# Side-chain changes in a minibinder against a GNAT family acetyltransferase

The target was a GNAT family acetyltransferase from Eubacteriales.

Target sequence: MIDLTGMISIPYLKKTVFTGSEKGTNFMIRKISGEEGEPDKIQAVIWPGPFIFSVTEDEKKTYQEFEFSEDGIKAAVAWLNEVT

Starting binder sequence: SNENEVLSRRELRILRRLIRELKIARRGSVEELRRTIREAIEEVLKIVTDPELKEILSNQYRRVDKGTITIYRNVINIKKALIKENQ

All structures and binding outcomes below were computed predictions, and none was measured.

## Variant 1

In helix 3 of the starting binder, the first parent, leucine 53 was changed to aspartate and glutamate 55 to leucine. Leu53 had rested against target Lys15, while Glu55 had no steady contact. The pair appeared unfavorable to predicted binding and was dropped. No reliable bound arrangement emerged, but aspartate may have been a poor partner for the lysine's hydrocarbon stem.

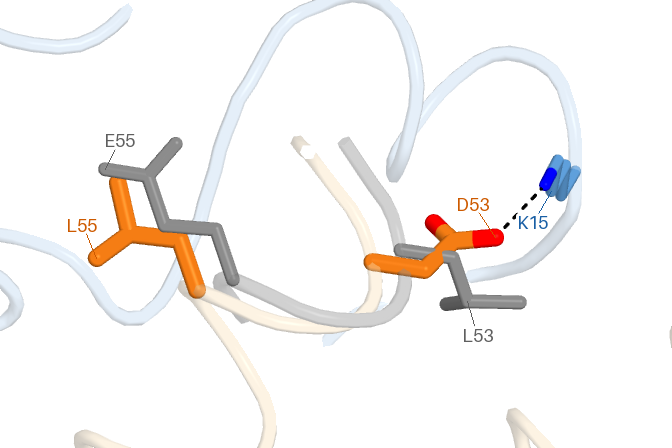
Leucine 53 to aspartate and glutamate 55 to leucine with target Lys15, showing old side chains gray, new ones orange and target residues blue. The close-ups each come from a single predicted structure, whose polar contacts are dashed; some don't hold up in repeat predictions, and the text doesn't count them.

## Variant 2

Glycine 67, a loop residue without steady target contact, was changed to methionine, and arginine 73 in helix 4 to glutamine. Arg73 had hydrogen-bonded to the backbone of target Gly20. Binding was expected to increase greatly, and this variant became the parent.

Met67 lay against target Met7, while Gln73 kept the Gly20 bond and added packing and a hydrogen bond with target Thr19. Both the extra nonpolar cover and the amide's fit along the target strand could have helped, although their contributions were not separated.

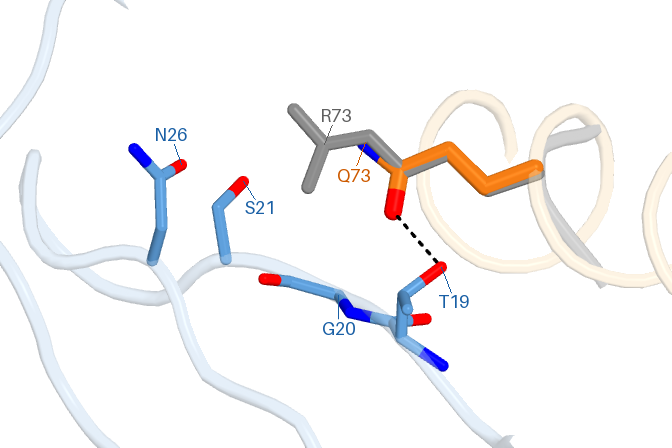
Arginine 73 to glutamine, with target Thr19, Gly20, Ser21 and Asn26.

## Variant 3

Isoleucine 37 in helix 2 was changed to valine, and methionine 67 to alanine. Only Met67 had steadily touched the target, at Met7. The variant was predicted to lose much affinity and was discarded. Neither new residue held a target contact. Since position 37 lay outside the interface, the likelier cause was that alanine could not reach Met7.

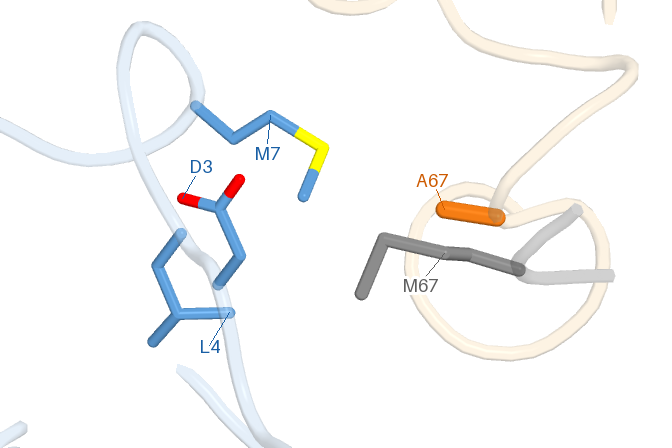
Methionine 67 to alanine, with target Asp3, Leu4 and Met7.

## Variant 4

Methionine 67 was changed to valine, and asparagine 77 in helix 4 to glutamate. Met67 had covered target Met7, and Asn77 had hydrogen-bonded with target Thr16, Val17 and Thr19. Modelled binding was far worse than that of the parent, which was retained. The binder could not be placed reliably. Valine may have been too short, and glutamate lacked the amide that can donate a hydrogen bond to backbone.

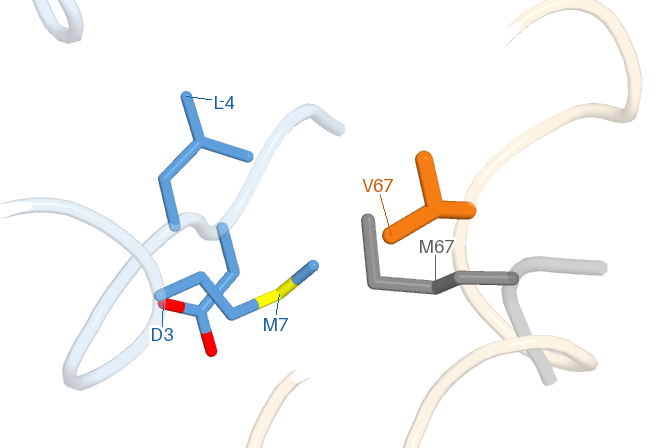
Methionine 67 to valine, with target Asp3, Leu4 and Met7.

## Variant 5

Isoleucine 56 in helix 3 was changed to threonine, and asparagine 74 in helix 4 to phenylalanine. Ile56 had touched target Met7 and Tyr12. Asn74 had met target Phe18 and hydrogen-bonded to Tyr12 and the Thr19 backbone. Together the changes severely compromised computed affinity and were dropped. No dependable complex resulted, plausibly because a hydroxyl entered a nonpolar patch while a bulky ring replaced a hydrogen-bonding amide.

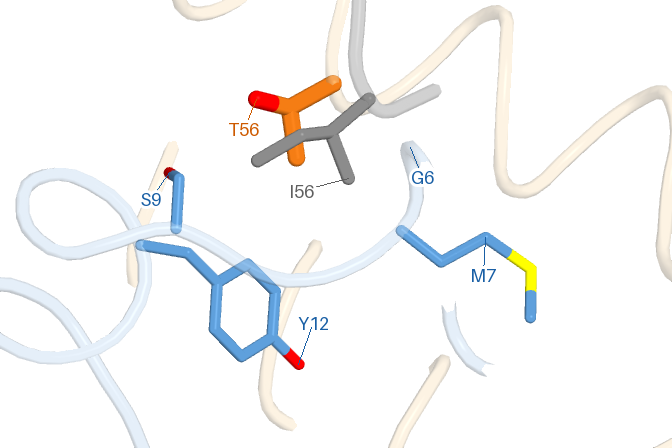
Isoleucine 56 to threonine, overlaid on the parent's pose, with target Gly6, Met7, Ser9 and Tyr12.

## Variant 6

Asparagine 59 in helix 3 was changed to serine, and leucine 82 in helix 4 to aspartate. Asn59 had hydrogen-bonded to the backbone of target Gly6, and Leu82 had grazed target Lys15. The pair seemed strongly unfavorable to predicted binding and was set aside. The binder's placement was uncertain, so contacts offered no explanation, though aspartate may have destabilized its helix.

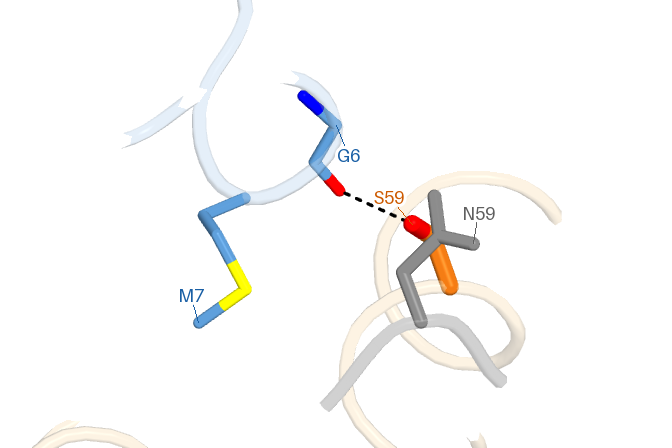
Asparagine 59 to serine, with target Gly6 and Met7.

## Variant 7

In helix 3, glutamate 52 was changed to valine and arginine 63 to asparagine. Glu52 had touched target Pro11. Arg63 had met target Met7, bonded to the Asp3 and Thr5 backbones, and formed a salt bridge with Asp3. Binding was expected to stay about level, and the parent was kept. Val52 still touched Pro11 and Asn63 only Met7, suggesting that the arginine's polar contacts were dispensable.

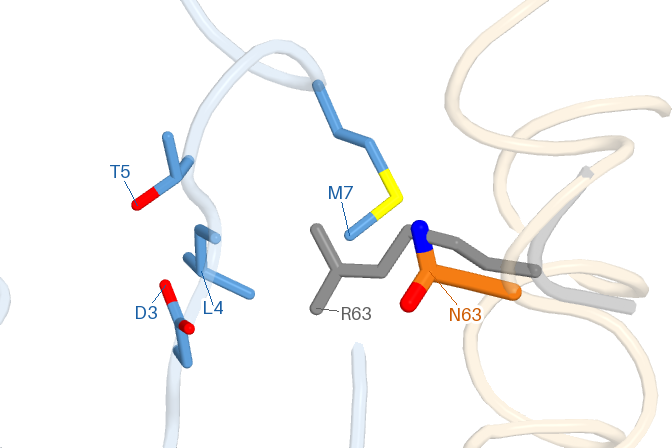
Arginine 63 to asparagine, with target Asp3, Leu4, Thr5 and Met7.

## Variant 8

Methionine 67 and glutamine 73 were both changed to glutamate. The first had contacted target Met7, the second target Thr19 and Gly20. The variant was predicted to lose affinity and was not kept. Glu67 made no steady contact, and Glu73 retained only a hydrogen bond to Thr19. Carboxylates probably substituted poorly for both a nonpolar chain and a hydrogen-bond donor.

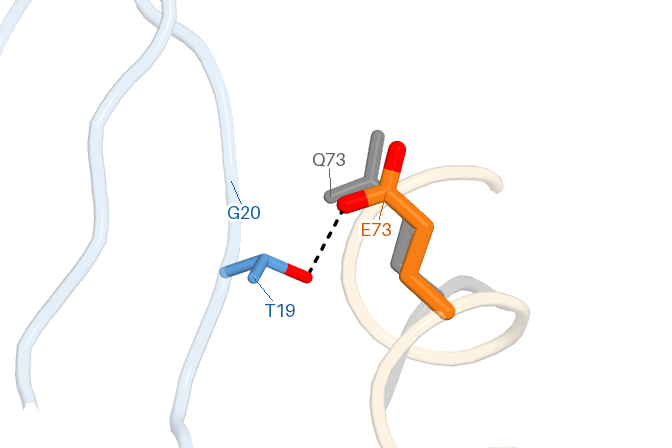
Glutamine 73 to glutamate, with target Thr19 and Gly20.

## Variant 9

Arginine 63 was changed to lysine, and glutamate 85 in helix 4 to arginine. Arg63 had engaged target Asp3, Thr5 and Met7, while Glu85 had formed a salt bridge with target Lys15. Computed binding was worse, so the parent stood. Lys63 touched only Met7, and Arg85 had no steady partner. Because variant 7 had tolerated similar losses at position 63, charge reversal near Lys15 was the likelier cause.

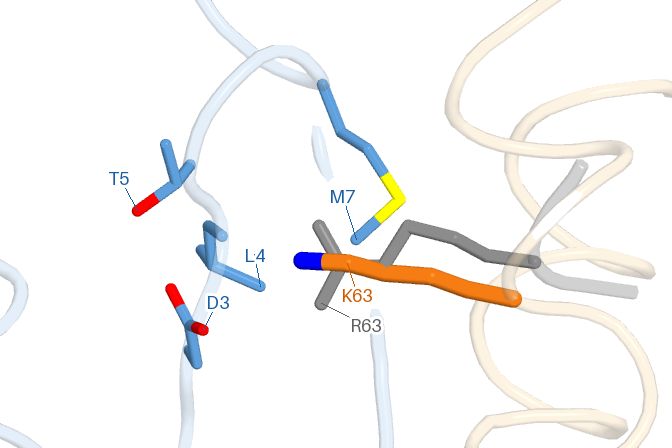
Arginine 63 to lysine, with target Asp3, Leu4, Thr5 and Met7.

## Variant 10

Asparagine 2 in the N-terminal loop was changed to tryptophan, and glutamine 73 to leucine. Asn2 had brushed target Lys14, and Gln73 had bonded to target Thr19 and Gly20. The changes gave a much lower predicted affinity and were discarded. Trp2 reached target Lys15, but Leu73 scarcely met Thr19, and binder Asn77 also lost its bond there. The missing hydrogen bonds probably outweighed any new packing.

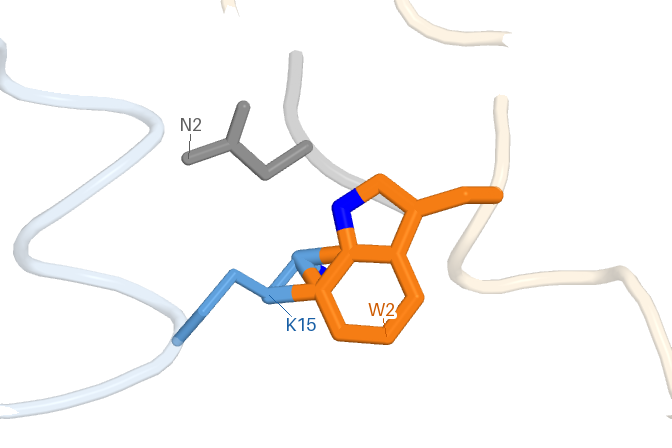
Asparagine 2 to tryptophan, with target Lys15 and the parent overlaid on the new pose.

## Variant 11

Glutamate 3 in the N-terminal loop was changed to tryptophan, and glutamate 52 to aspartate. Glu3 had only grazed target Lys15, while Glu52 had rested on target Pro11. The pair appeared favorable to predicted binding, and this variant became the parent.

Trp3 lay against target Pro11, Tyr12 and Lys15, whose rings and hydrocarbon stem plausibly suited a broad aromatic group. The shorter Asp52 kept the Pro11 contact and added a hydrogen bond to target Ser9. Either change, or both, could have supplied the gain.

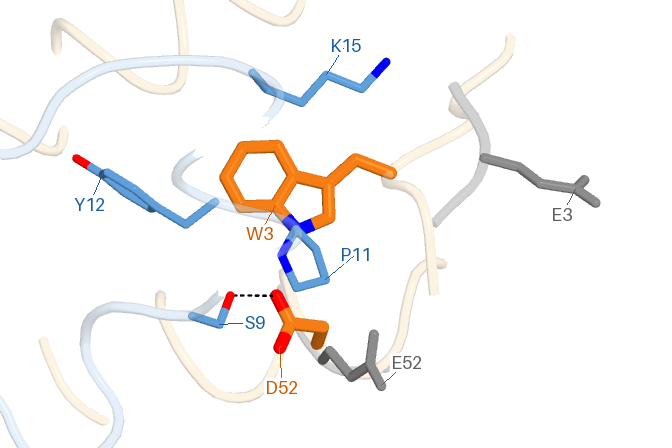
Glutamate 3 to tryptophan and glutamate 52 to aspartate, with target Ser9, Pro11, Tyr12 and Lys15 and the old parent overlaid on the new pose.

## Variant 12

Asparagine 74 was changed to leucine, and glutamate 85 to phenylalanine. Asn74 had bonded to target Tyr12 and Thr19, and Glu85 had paired with target Lys15. Binding was expected to fall sharply, and the parent was retained. No credible complex was obtained. Leucine is close to asparagine in size, so lost hydrogen bonds, along with the lost salt bridge, were a reasonable explanation.

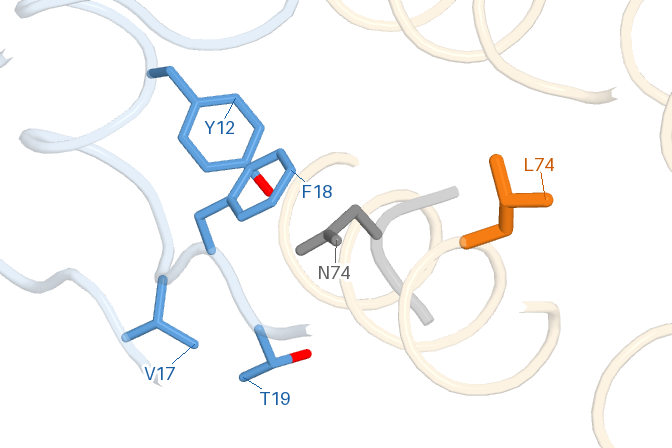
Asparagine 74 to leucine, overlaid on the parent's pose, with target Tyr12, Val17, Phe18 and Thr19.

## Variant 13

Asparagine 4 in the N-terminal loop was changed to glutamate, and glutamine 60 in helix 3 to phenylalanine. Asn4 had skimmed target Lys15, and Gln60 had touched target Met7. The variant was predicted to lose affinity and was dropped. Phe60 reached target Met7 and Phe18, but binder Trp3 lost its packing against Pro11, Tyr12 and Lys15. Either change may have dislodged the tryptophan.

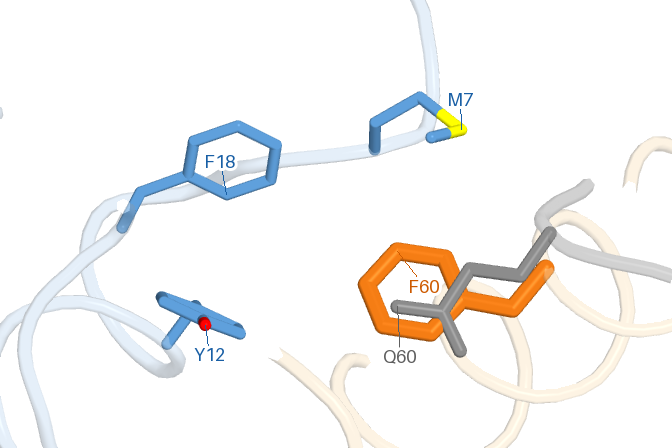
Glutamine 60 to phenylalanine, with target Met7, Tyr12 and Phe18.

## Variant 14

Isoleucine 56 was changed to valine, and glutamine 73 to phenylalanine. Ile56 had contacted target Met7 and Tyr12, and Gln73 target Thr19 and Gly20. Modelled binding was far worse than that of the parent, which stayed. Val56 kept the same partners, whereas Phe73 leaned on Thr19 without hydrogen bonding. As in variant 10, this implicated the lost amide, although valine's smaller volume may have contributed.

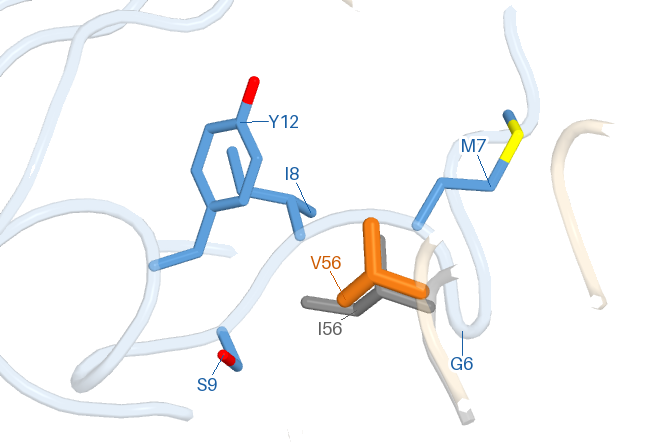
Isoleucine 56 to valine, with target Gly6, Met7, Ile8, Ser9 and Tyr12.

## Variant 15

Asparagine 59 was changed to glutamine, and arginine 63 to methionine. Both had bonded to target backbone, Asn59 at Gly6 and Arg63 at Asp3 and Thr5. The changes roughly conserved computed affinity and were not adopted. Both new residues touched target Met7, Gln59 still met Gly6, and the backbone bonds disappeared. Binder Met67 moved from Met7 to target Glu22, to which binder Thr70 also bonded, so new contacts may have offset the losses.

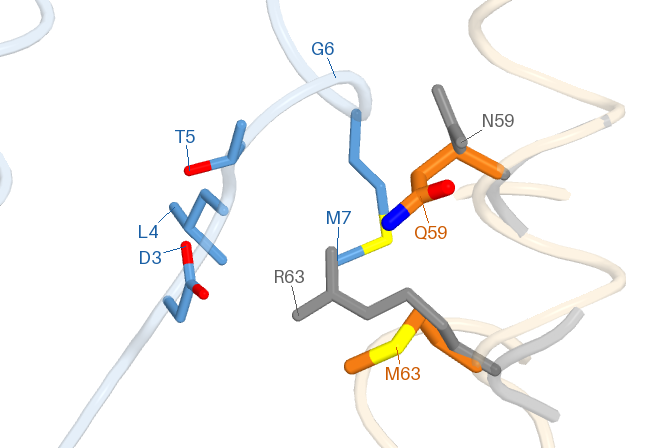
Arginine 63 to methionine and asparagine 59 to glutamine, with target Asp3 through Met7.

## Variant 16

In helix 4, asparagine 77 was changed to histidine and isoleucine 78 to arginine. Asn77 had bonded to the backbone of target Val17, and Ile78 had rested against target Tyr12. The pair seemed highly unfavorable to predicted binding and was discarded. No bound arrangement could be trusted, but histidine may have crowded the target backbone, and arginine brought charge to a nonpolar contact.

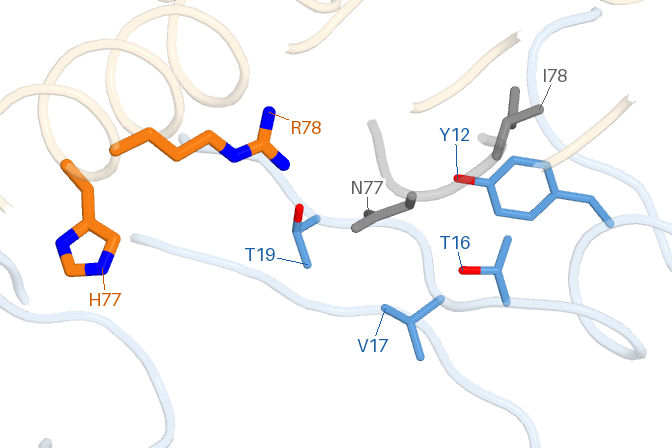
Asparagine 77 to histidine and isoleucine 78 to arginine, overlaid on the parent's pose, with target Tyr12, Thr16, Val17 and Thr19.

## Variant 17

Aspartate 52 was changed to isoleucine, and isoleucine 56 to phenylalanine. Asp52 had engaged target Ser9 and Pro11, and Ile56 target Met7 and Tyr12. Binding was expected to decrease greatly, and the parent was kept. Phe56 spread across target Gly6 through Ser9 and Tyr12, but Ile52 held no contact, binder Trp3 left Pro11, and binder Ile71 left Met7. The larger ring may have pushed its neighbors away from the target.

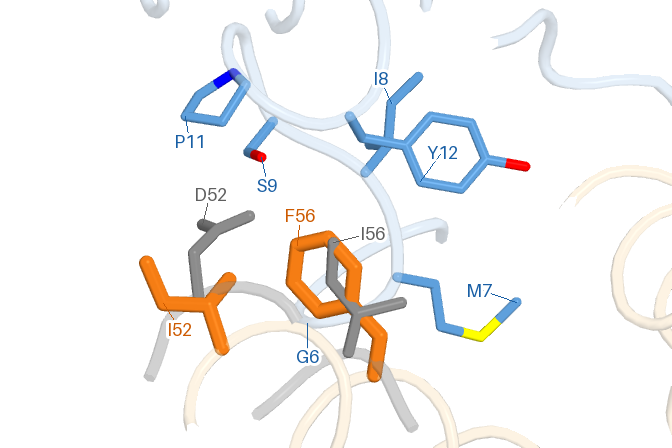
Isoleucine 56 to phenylalanine and aspartate 52 to isoleucine, with target Gly6 through Ser9, Pro11 and Tyr12.

## The final design and the target's preferences

Variant 11 was the best design, with far better predicted binding than the start and a confidently modelled interface. It carried Trp3, Asp52, Met67 and Gln73.

Final binder sequence: SNWNEVLSRRELRILRRLIRELKIARRGSVEELRRTIREAIEEVLKIVTDPDLKEILSNQYRRVDKMTITIYQNVINIKKALIKENQ

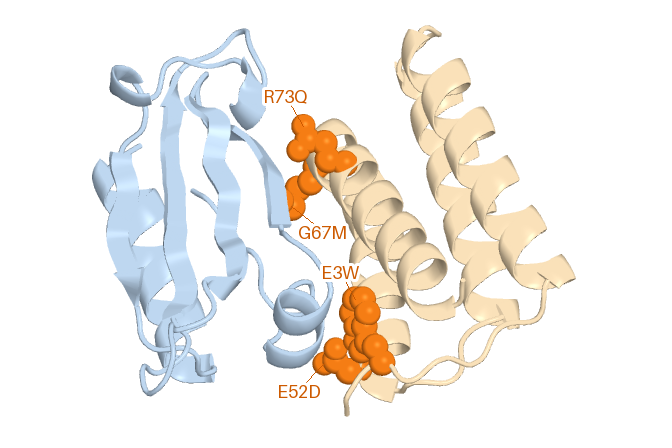
The final complex, with the target pale blue, the binder pale orange and side chains that differ from the start as orange spheres.

Because changes came in pairs, preferences at single positions remained inferences. The predictions favored nonpolar cover over target Met7 and Tyr12, supplied by binder Ile56, Met67, Ile71 and Ile78, with an aromatic Trp3 beside target Pro11. Along target Val17 to Gly20, they favored hydrogen-bonding amides at binder Gln73, Asn74 and Asn77. Acidic residues suited binder position 52, near target Ser9, and position 85, opposite target Lys15.

Binder position 63 was more permissive, accepting asparagine or methionine, and position 59 accepted glutamine. The predictions disfavored variants that replaced the helix 4 amides, shortened or charged Met67, resized Ile56, removed the acid at position 85, or put charges at positions 53, 78 or 82. Added aromatic packing did not improve predicted binding when established contacts were lost with it.